The site on this target centers on a methionine, a long, flexible, greasy side chain in a neighborhood of leucines and phenylalanines. The protein is annotated as an RNA polymerase sigma subunit from Clostridiaceae, and the stretch used here may be only one domain of it. Both the structures and the binding effects below come from calculation, not from measurement.

Target sequence: MAKKTLKINNKEFNFNMTNRTIIELDDIYGNAGTIFDGLMNGKKFFSNAVKLLSVSCVEKKWSFDEMVDTLSSTALYSEVPSLAMAVFLDYIGVDKKEKN

Starting binder, 82 residues: NSPYPYELVLDLSDKGSSKAILEADTFEKIEKLYERWKYMLENPIRGAKEDGMPEEVVKAGEKNLAALKASFKKQEAKKAAQ

Co-folded model of the target and the binder:
């Protein structure tokens, strides 16, 4: 089972990217493609990771500022980028149905 | 009706409460996911070093990259045993 979770203030939050997530990124930030390009190529990867996760959270809608202010520094630099990459890859990386 | 037999697992926190797990039904798919994730992790590590970011940032990236490689090695062993 794919699992993409982050513990914030002793609560577990789940993250999943959907078509709605992409549209929300476009609406909020003007170009979701820039966010994805940054994640793939290591450009502004902290801010792009937070942007992607803030709209991908299942349990709650985060603003960028709220997520930045809530994350510990350790979570930001050791957990968030790797998690955002997994959330992105889970969405785009599945090209075929599971075998049988 | 087997479950997804292949996976890549990163425990992002020491307590295992933050996790990133990707799954696939074939070795070829999990290998493709591994190569993409590895590529994405390698780029920010290189950028962080070039920009002179604190050693903690670089080390965290390197730890996650090493963990990803170890997770994929388990999938290679699983494939070879089939």
């Amino acid at each position: 089972m794919a699992k993409k979770t982050l513990k914030i203030n002793n609560k577990e939050f789940n993250f999943n990217m959907t078509n709605r997530t992409i549209i929300e990124l476009d609406d909020i930030y003007g170009n979701a493609g820039t966010i994805f390009d940054g994640l793939m190529n290591g450009k502004k990867f902290f801010s792009n990771a937070v942007k992607l996760l803030s709209v991908s959270c299942v349990e709650k809608k985060w603003s960028f500022d709220e997520m930045v202010d809530t994350l510990s520094s350790t979570a930001l630099y050791s957990e968030v980028p790797s998690l955002a990459m997994a959330v992105f890859l889970d969405y785009i990386g599945v090209d075929k149905k599971e075998k049988n | 009706n087997s479950p997804y037999p292949y996976e890549l697992v990163l425990d992002l926190s020491d307590k295992g409460s933050s996790k990133a797990i990707l799954e696939a039904d074939t070795f070829e798919k999990i290998e493709k996911l591994y190569e993409r994730w590895k590529y994405m992790l390698e780029n920010p590590i290189r950028g962080a070093k070039e920009d002179g970011m604190p050693e903690e940032v670089v080390k965290a990236g390197e730890k996650n990259l090493a963990a990803l490689k170890a997770s994929f090695k388990k999938q290679e062993a699983k494939k070879a045993a089939q």

That methionine is the target's M85. In the starting model, four residues on the binder's helix 1 touch it: W37, M40, L41 and P44. Elsewhere the binder's strand 2 runs beside the target's K3 and T5, the binder's S18 reaches K7 and E79, and its helix 2 lies over Y77 and S78.

Each design below changes the working design, which at first is the starting binder. Mutations are carried forward only when predicted binding becomes stronger. Try to guess each answer before reading it.

## R36L

What happens when R36, on helix 1, loses its charge and becomes leucine?

Prediction: binding is about the same, so the working design keeps R36. The arginine packs on the target's L89, and so does the leucine. Elsewhere, the binder's I21 gains a contact with A2 and K29 gains one with D95. A greasy side chain probably suits L89 about as well as the long arginine does.

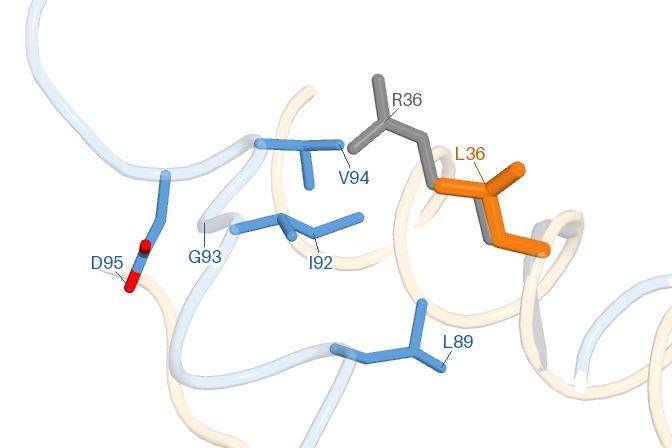
R36L beside the target's L89, G93 and V94, with the old side chain gray, the new one orange and the target's residues blue. The close-ups each come from a single predicted structure, whose polar contacts are dashed; only those that persist from model to model count as bonds in the text.

## L33N

Can L33, also on helix 1, be swapped for the polar asparagine?

Prediction: much weaker binding, and the mutation is dropped. L33 makes only slight contact with the target's L89 and G93. With N33 the model no longer places the binder reliably, so no new contacts can be read. The likely problem is a polar group where a greasy one belongs, though such slight contacts hardly explain so large an effect.

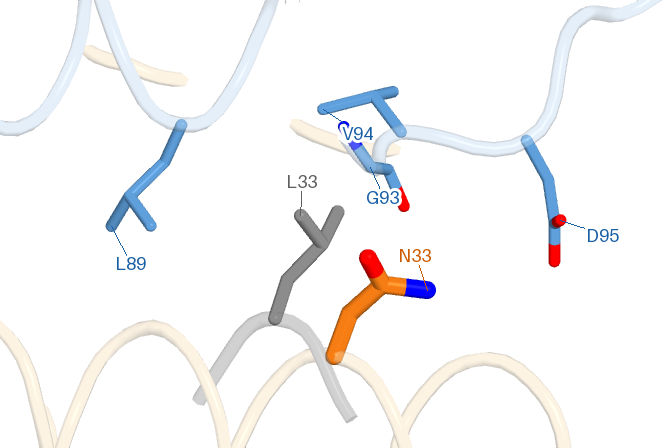
L33N near the target's L89, G93, V94 and D95.

## T26V, K32D, L33E and R36E

What if helix 1 takes on three acids, K32D, L33E and R36E, while T26V changes a nearby loop?

Prediction: binding is much weaker, and the working design stays as it was. Before the change, R36 packs on the target's L89, K32 and L33 touch the surface lightly, and T26 has no steady contact. Afterward no reliable pose remains. K32D puts negative charge near the target's acidic D95, which may contribute, but the four mutations can't be separated.

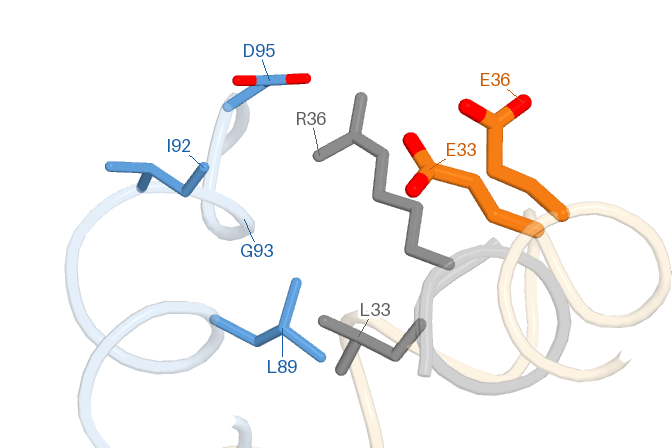
R36E and L33E laid onto the earlier pose, near the target's L89, I92, G93 and D95.

## W37F and L41M

On helix 1, how does the pair W37F and L41M fare, one trading a large aromatic for a smaller one and the other trading leucine for methionine?

Prediction: stronger binding, so both mutations join the working design. F37 keeps all three of W37's contacts, with the target's M85, A86 and L89. M41 touches S82 and M85 more lightly than L41 did. These contacts don't explain the gain, and nothing here shows which mutation matters more.

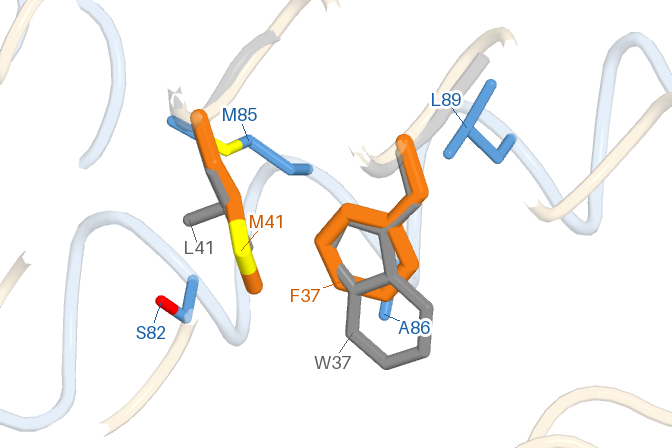
W37F and L41M near the target's S82, M85, A86 and L89.

## P5E

Does it matter if P5, in a loop near the start of the binder, becomes glutamate?

Prediction: hardly at all. Binding is about the same, and P5 stays. Neither side chain has a steady contact with the target, which fits the result. The one gain is elsewhere, where the binder's K29 packs on D95.

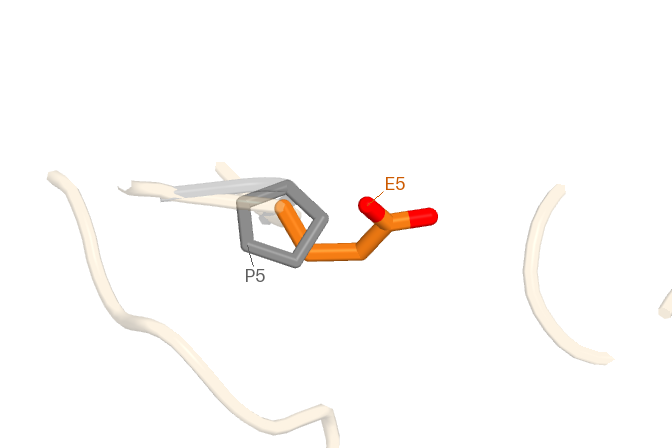
P5E, with no target residue close enough to be drawn.

## E23F

What does a large aromatic do at position 23, on strand 2, in place of glutamate?

Prediction: E23F makes binding much weaker, and it isn't kept. E23 packs on the target's M1 and A2, and its side chain H-bonds to the backbone of both. With F23 there is no dependable pose to compare. A bulky, greasy ring is probably a poor stand-in for a charged side chain here.

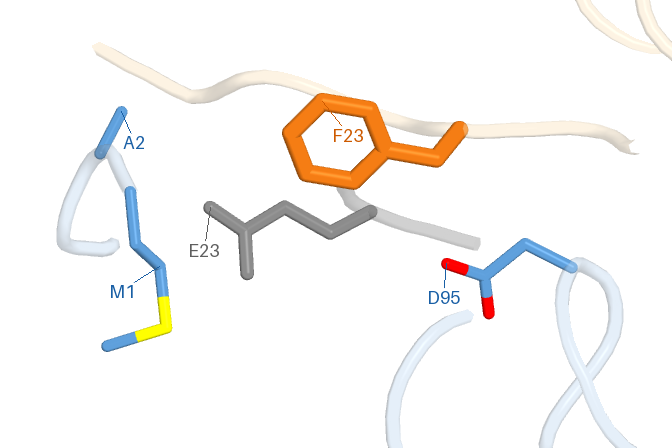
E23F near the target's M1, A2 and D95.

## R36L, on the new background

R36L has been tried once. What does it do now that F37 and M41 are its neighbors?

Prediction: this time binding is much weaker, and R36 stays. In the working design, R36 packs on the target's L89 and V94, and its side chain H-bonds to the backbone of G93. L36 packs on M85 instead, and the whole pose shifts. I21 loses K3, L22 loses D90 and K32 loses V94, while L12 and F37 gain S82 and the binder's M40 gains F45. Leucine can't replace the arginine's H-bond, which may be part of the cost.

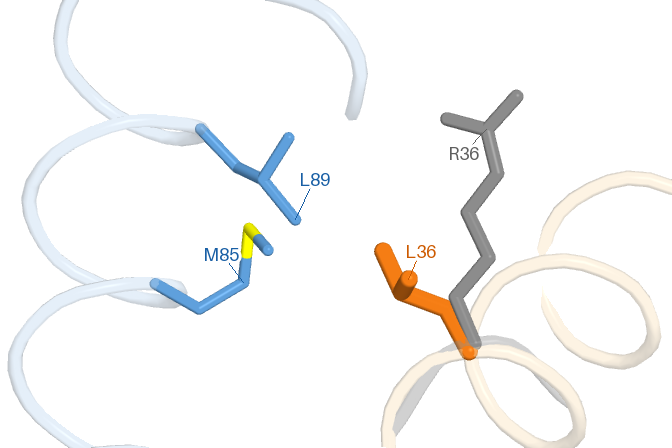
R36L with the old binder laid onto the new pose, near the target's M85 and L89.

## P44Y

What if P44, on helix 1, becomes a large aromatic, tyrosine?

Prediction: binding is stronger, and Y44 enters the working design. P44 packs on the target's G42 and F45. Y44 gives up G42 but packs on F45, F46, P81 and M85, and M41 now packs firmly on M85. Since this mutation stands alone, the gain is its own. The larger aromatic side chain probably covers more of the greasy surface.

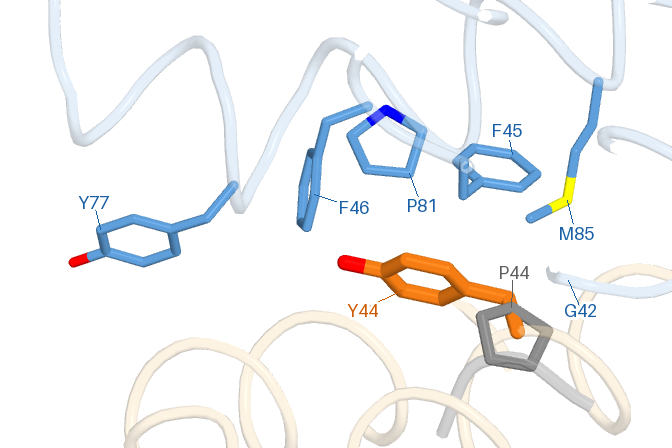
P44Y near the target's G42, F45, F46, Y77, P81 and M85.

## A20W, F37L, N43K and Y44F

How does the working design respond to A20W on strand 2 together with F37L, N43K and Y44F on helix 1?

Prediction: much weaker binding, so all four are dropped. They replace a light touch by A20 on K3 and A86, F37's packing on M85, A86 and L89, N43's side-chain H-bond to the backbone of the target's M40, and Y44's aromatic contacts. No reliable pose survives. Leucine lacks the ring of F37, one possible factor among several.

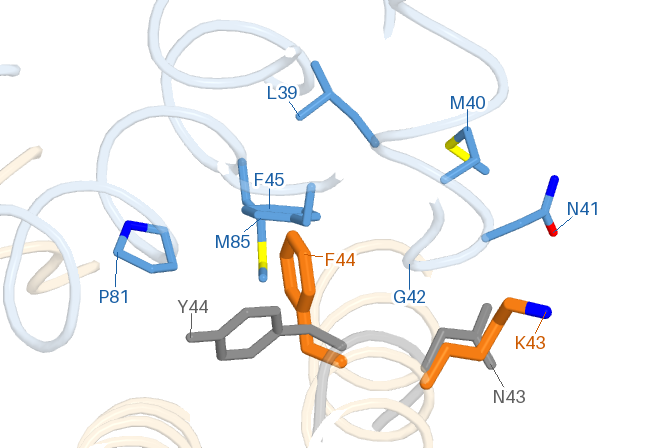
Y44F and N43K laid onto the earlier pose, near the target's M40, N41, F45, P81 and M85.

## I21V, R36L, D51E and K79D

What follows from I21V on strand 2, R36L and D51E on helix 1, and K79D on helix 2?

Prediction: the set is rejected, with much weaker binding. I21 packs on the target's A2 and K3 and pairs with K3 through backbone H-bonding, while R36 holds L89, V94 and G93. D51 and K79 have no steady contact. The new pose is unreliable. R36L was also harmful alone on a closely related background, so it is a suspect, but not a proven cause.

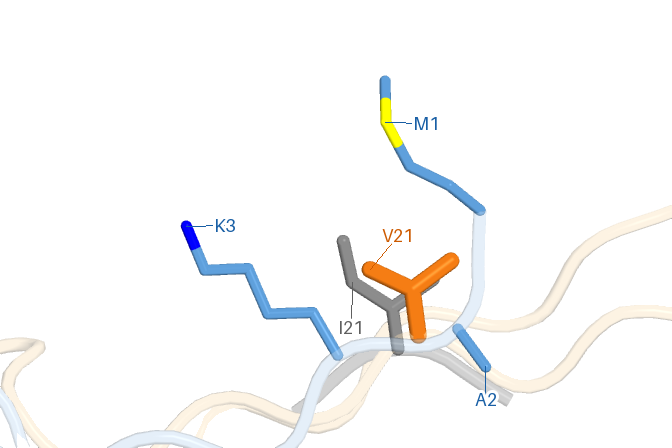
I21V laid onto the earlier pose, near the target's M1, A2 and K3.

## I21V, F37W, M41L and Y44H

Suppose F37W and M41L restore two starting residues, while I21V and Y44H are added. Where does binding go?

Prediction: nowhere much. It is about the same, and the working design is unchanged. All four new side chains keep the contacts of the old ones. A20 gains L83 and V57 gains F46, but E23 loses its H-bonds to M1 and A2 and its packing on M1. Similar size and greasiness at 21, 37 and 41, and a ring kept at 44, probably account for the tolerance.

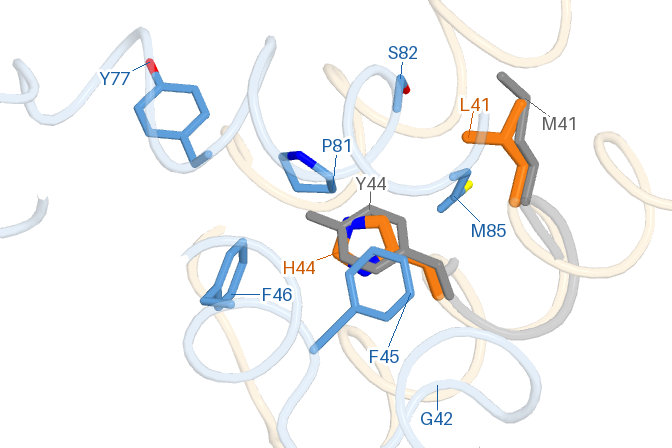
Y44H and M41L near the target's F45, F46, P81, S82 and M85.

## S18L, R36K, F37L and M40Q

What becomes of the binder with S18L in a loop and R36K, F37L and M40Q on helix 1?

Prediction: binding is much weaker, and none of the four is kept. The binder's M40 packs on five greasy target residues, L39, M40, M85, F88 and L89. S18 packs on L6, and its side chain H-bonds to the backbone of K7 and to E79. The model finds no reliable pose. Polar Q40 is likely a poor match for that greasy pocket, but the blame is shared among four mutations.

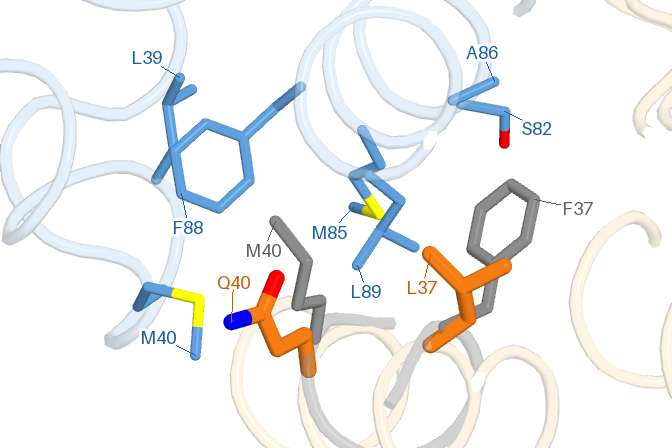
M40Q and F37L laid onto the earlier pose, near the target's L39, M40, M85, F88 and L89.

## K15D, R36L, A48L and N64H

R36L returns with K15D in a loop, A48L on helix 1 and N64H on helix 2. What now?

Prediction: stronger binding, and all four mutations are carried forward. L36 keeps L89 but loses V94 and the H-bond to G93. L48 packs on the target's F46, where A48 had no steady contact. H64 keeps N64's H-bonds to S78 and S82 and adds packing on S82, while L33 now packs on L89. D15 touches nothing steadily. The extra greasy contact from L48 may help, but the gain belongs to the set.

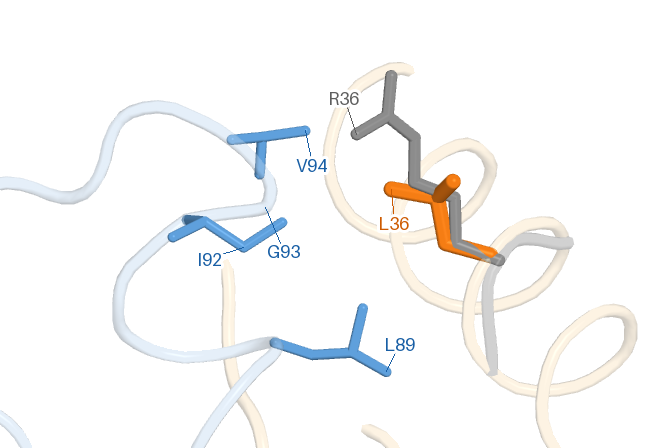
R36L near the target's L89, I92, G93 and V94.

## L22R and E23R

Can two neighbors on strand 2, L22 and E23, both become arginine?

Prediction: no pose is lost, yet binding is much weaker, and both are dropped. L22 packs on the target's A86 and D90. R22 forms a salt bridge with D90 and packs on A2, but loses A86. R23 keeps M1 and loses packing on A2, and I21 loses K3. The salt bridge apparently doesn't repay the lost greasy contact, though the pair can't be split.

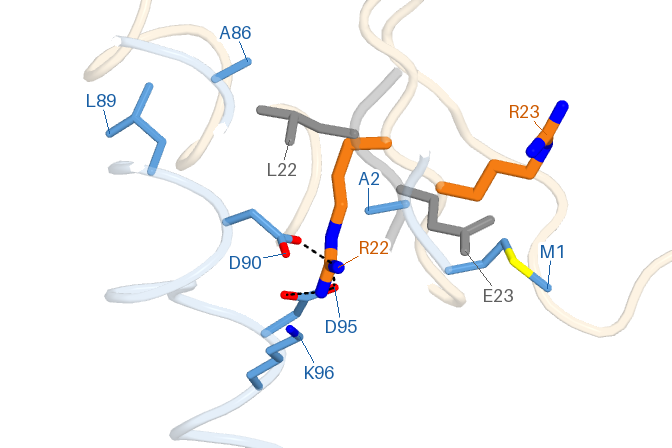
L22R and E23R near the target's M1, A2, A86 and D90.

## Y44N and M53W

What if Y44 becomes small and polar, as asparagine, while M53 in a loop becomes tryptophan?

Prediction: binding is much weaker, and the working design keeps Y44 and M53. Y44 packs on F45, F46, P81 and M85, and M53 packs on F46. The new pose can't be trusted. Asparagine has no ring to offer those greasy neighbors, a likely cost, but M53W may share the blame.

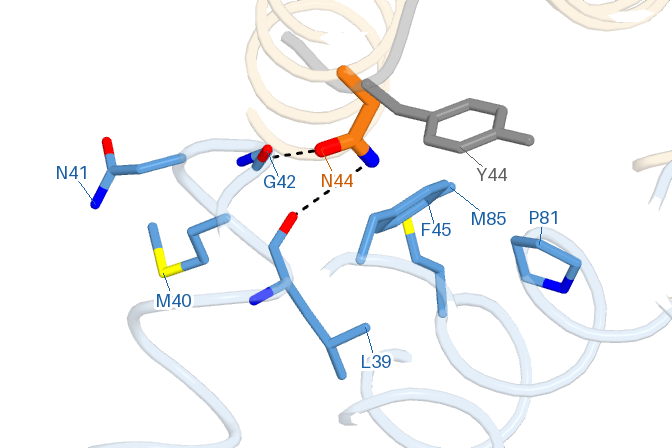
Y44N near the target's M40, F45, P81 and M85.

## E23K

What happens if the charge at position 23 is simply reversed?

Prediction: E23K leaves binding about the same, so E23 remains. K23 still packs on the target's M1 but loses A2, including the H-bond to its backbone. That bond therefore seems dispensable. A long, charged side chain of either sign appears to suit this edge.

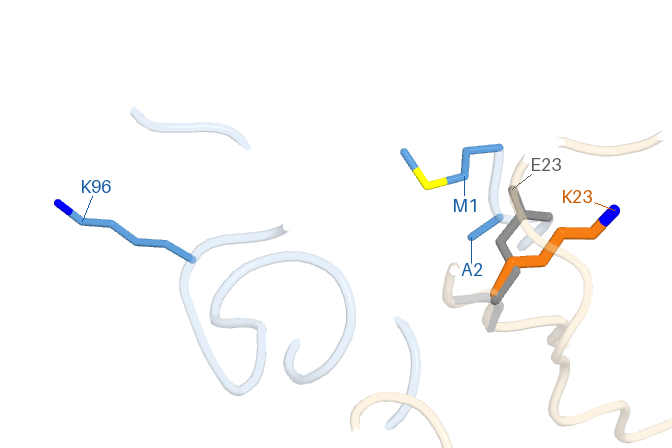
E23K near the target's M1, A2 and K96.

## I21V, L36K, F37M and Y44F

How much changes with I21V on strand 2 and L36K, F37M and Y44F on helix 1?

Prediction: little. Binding is about the same, and the working design stands. V21 keeps K3 and adds A2, K36 still packs on L89, and M37 keeps all of F37's contacts and adds S82. F44 holds the same four residues as Y44, so tyrosine's hydroxyl is probably not essential. M53 loses F46, while A20 gains L83.

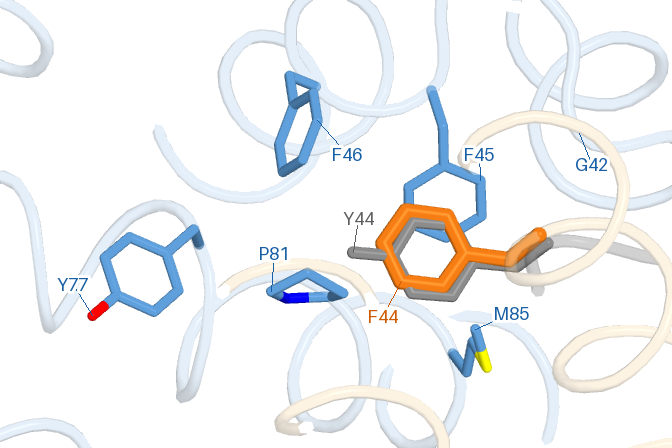
Y44F near the target's F45, F46, Y77, P81 and M85.

## S17K, L22V, L36T and A60L

What do S17K in a loop, L22V on strand 2, L36T on helix 1 and A60L on helix 2 do together?

Prediction: they make binding much weaker, and all are dropped. K17 loses S17's contact with the target's K7, V22 keeps A86 but loses D90, T36 still reaches L89, and L60 still packs on S78. Nearby, S18 loses L6 and its H-bond to K7, and K19 loses its paired backbone H-bond with T5. Like charges on K17 and K7 may repel, though three other mutations came along.

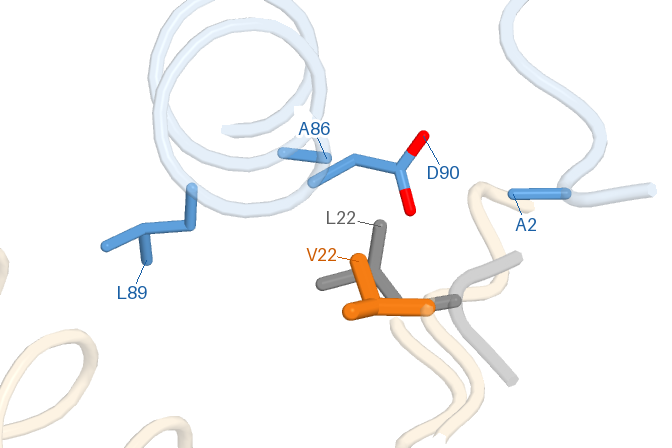
L22V near the target's A2, A86, L89 and D90.

## S18A and M53K

Can S18 lose its hydroxyl while M53 gains a charge?

Prediction: binding is much weaker, and neither mutation is kept. S18's side chain H-bonds to the backbone of K7 and to E79, and M53 packs on F46. No reliable pose remains. Alanine can't make those H-bonds, which probably hurts, but M53K is not ruled out.

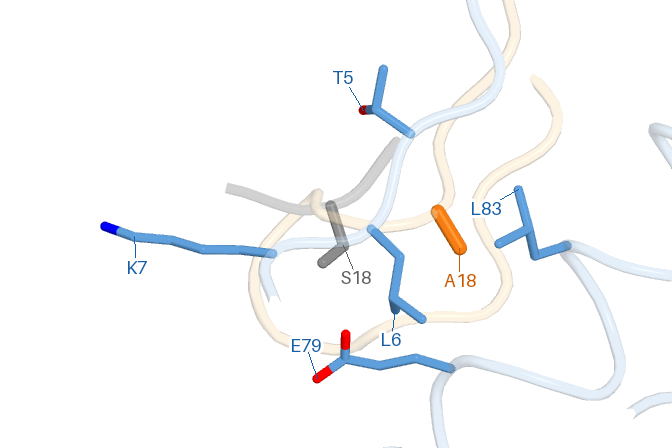
S18A laid onto the earlier pose, near the target's L6, K7, E79 and L83.

## The best design overall

The best design is the one that took in K15D, R36L, A48L and N64H, on top of W37F, L41M and P44Y. Its predicted binding is much stronger than that of the starting binder.

Final sequence: NSPYPYELVLDLSDDGSSKAILEADTFEKIEKLYELFKYMMENYIRGLKEDGMPEEVVKAGEKHLAALKASFKKQEAKKAAQ

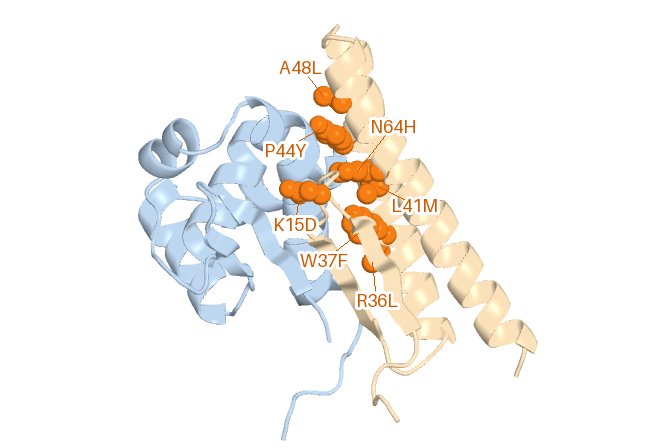
The whole final complex, target pale blue and binder pale orange, with the side chains that differ from the start as orange spheres.

## What this target wants from a binder

The predictions favor a greasy helix 1 laid across M85 and L89. Position 44 gives the clearest lesson: a large aromatic there beats proline, and F or H appears to serve about as well as Y. Position 37 accepts W, F or M, while L appears only in sets that failed. Position 41 takes L or M. Position 33 should stay leucine, since asparagine alone is costly. The binder's M40 is best left greasy, though its one replacement, Q, was never tested alone.

Position 36 depends on its surroundings. Leucine there is neutral, harmful or part of a gain, depending on the background, so it should be retested whenever its neighbors change.

Along strand 2, position 21 tolerates I or V, and position 22 probably needs its leucine. Position 23 suits E or K, but not F. In the loop before the strand, S18 looks worth keeping for its H-bonds, although both of its replacements came with other mutations. L48 and H64 add contacts with F46 and S82, but their separate worth is unknown.

What to avoid is polar or acidic side chains on the greasy face of helix 1, a bulky ring at position 23 and, more tentatively, added positive charge beside K7.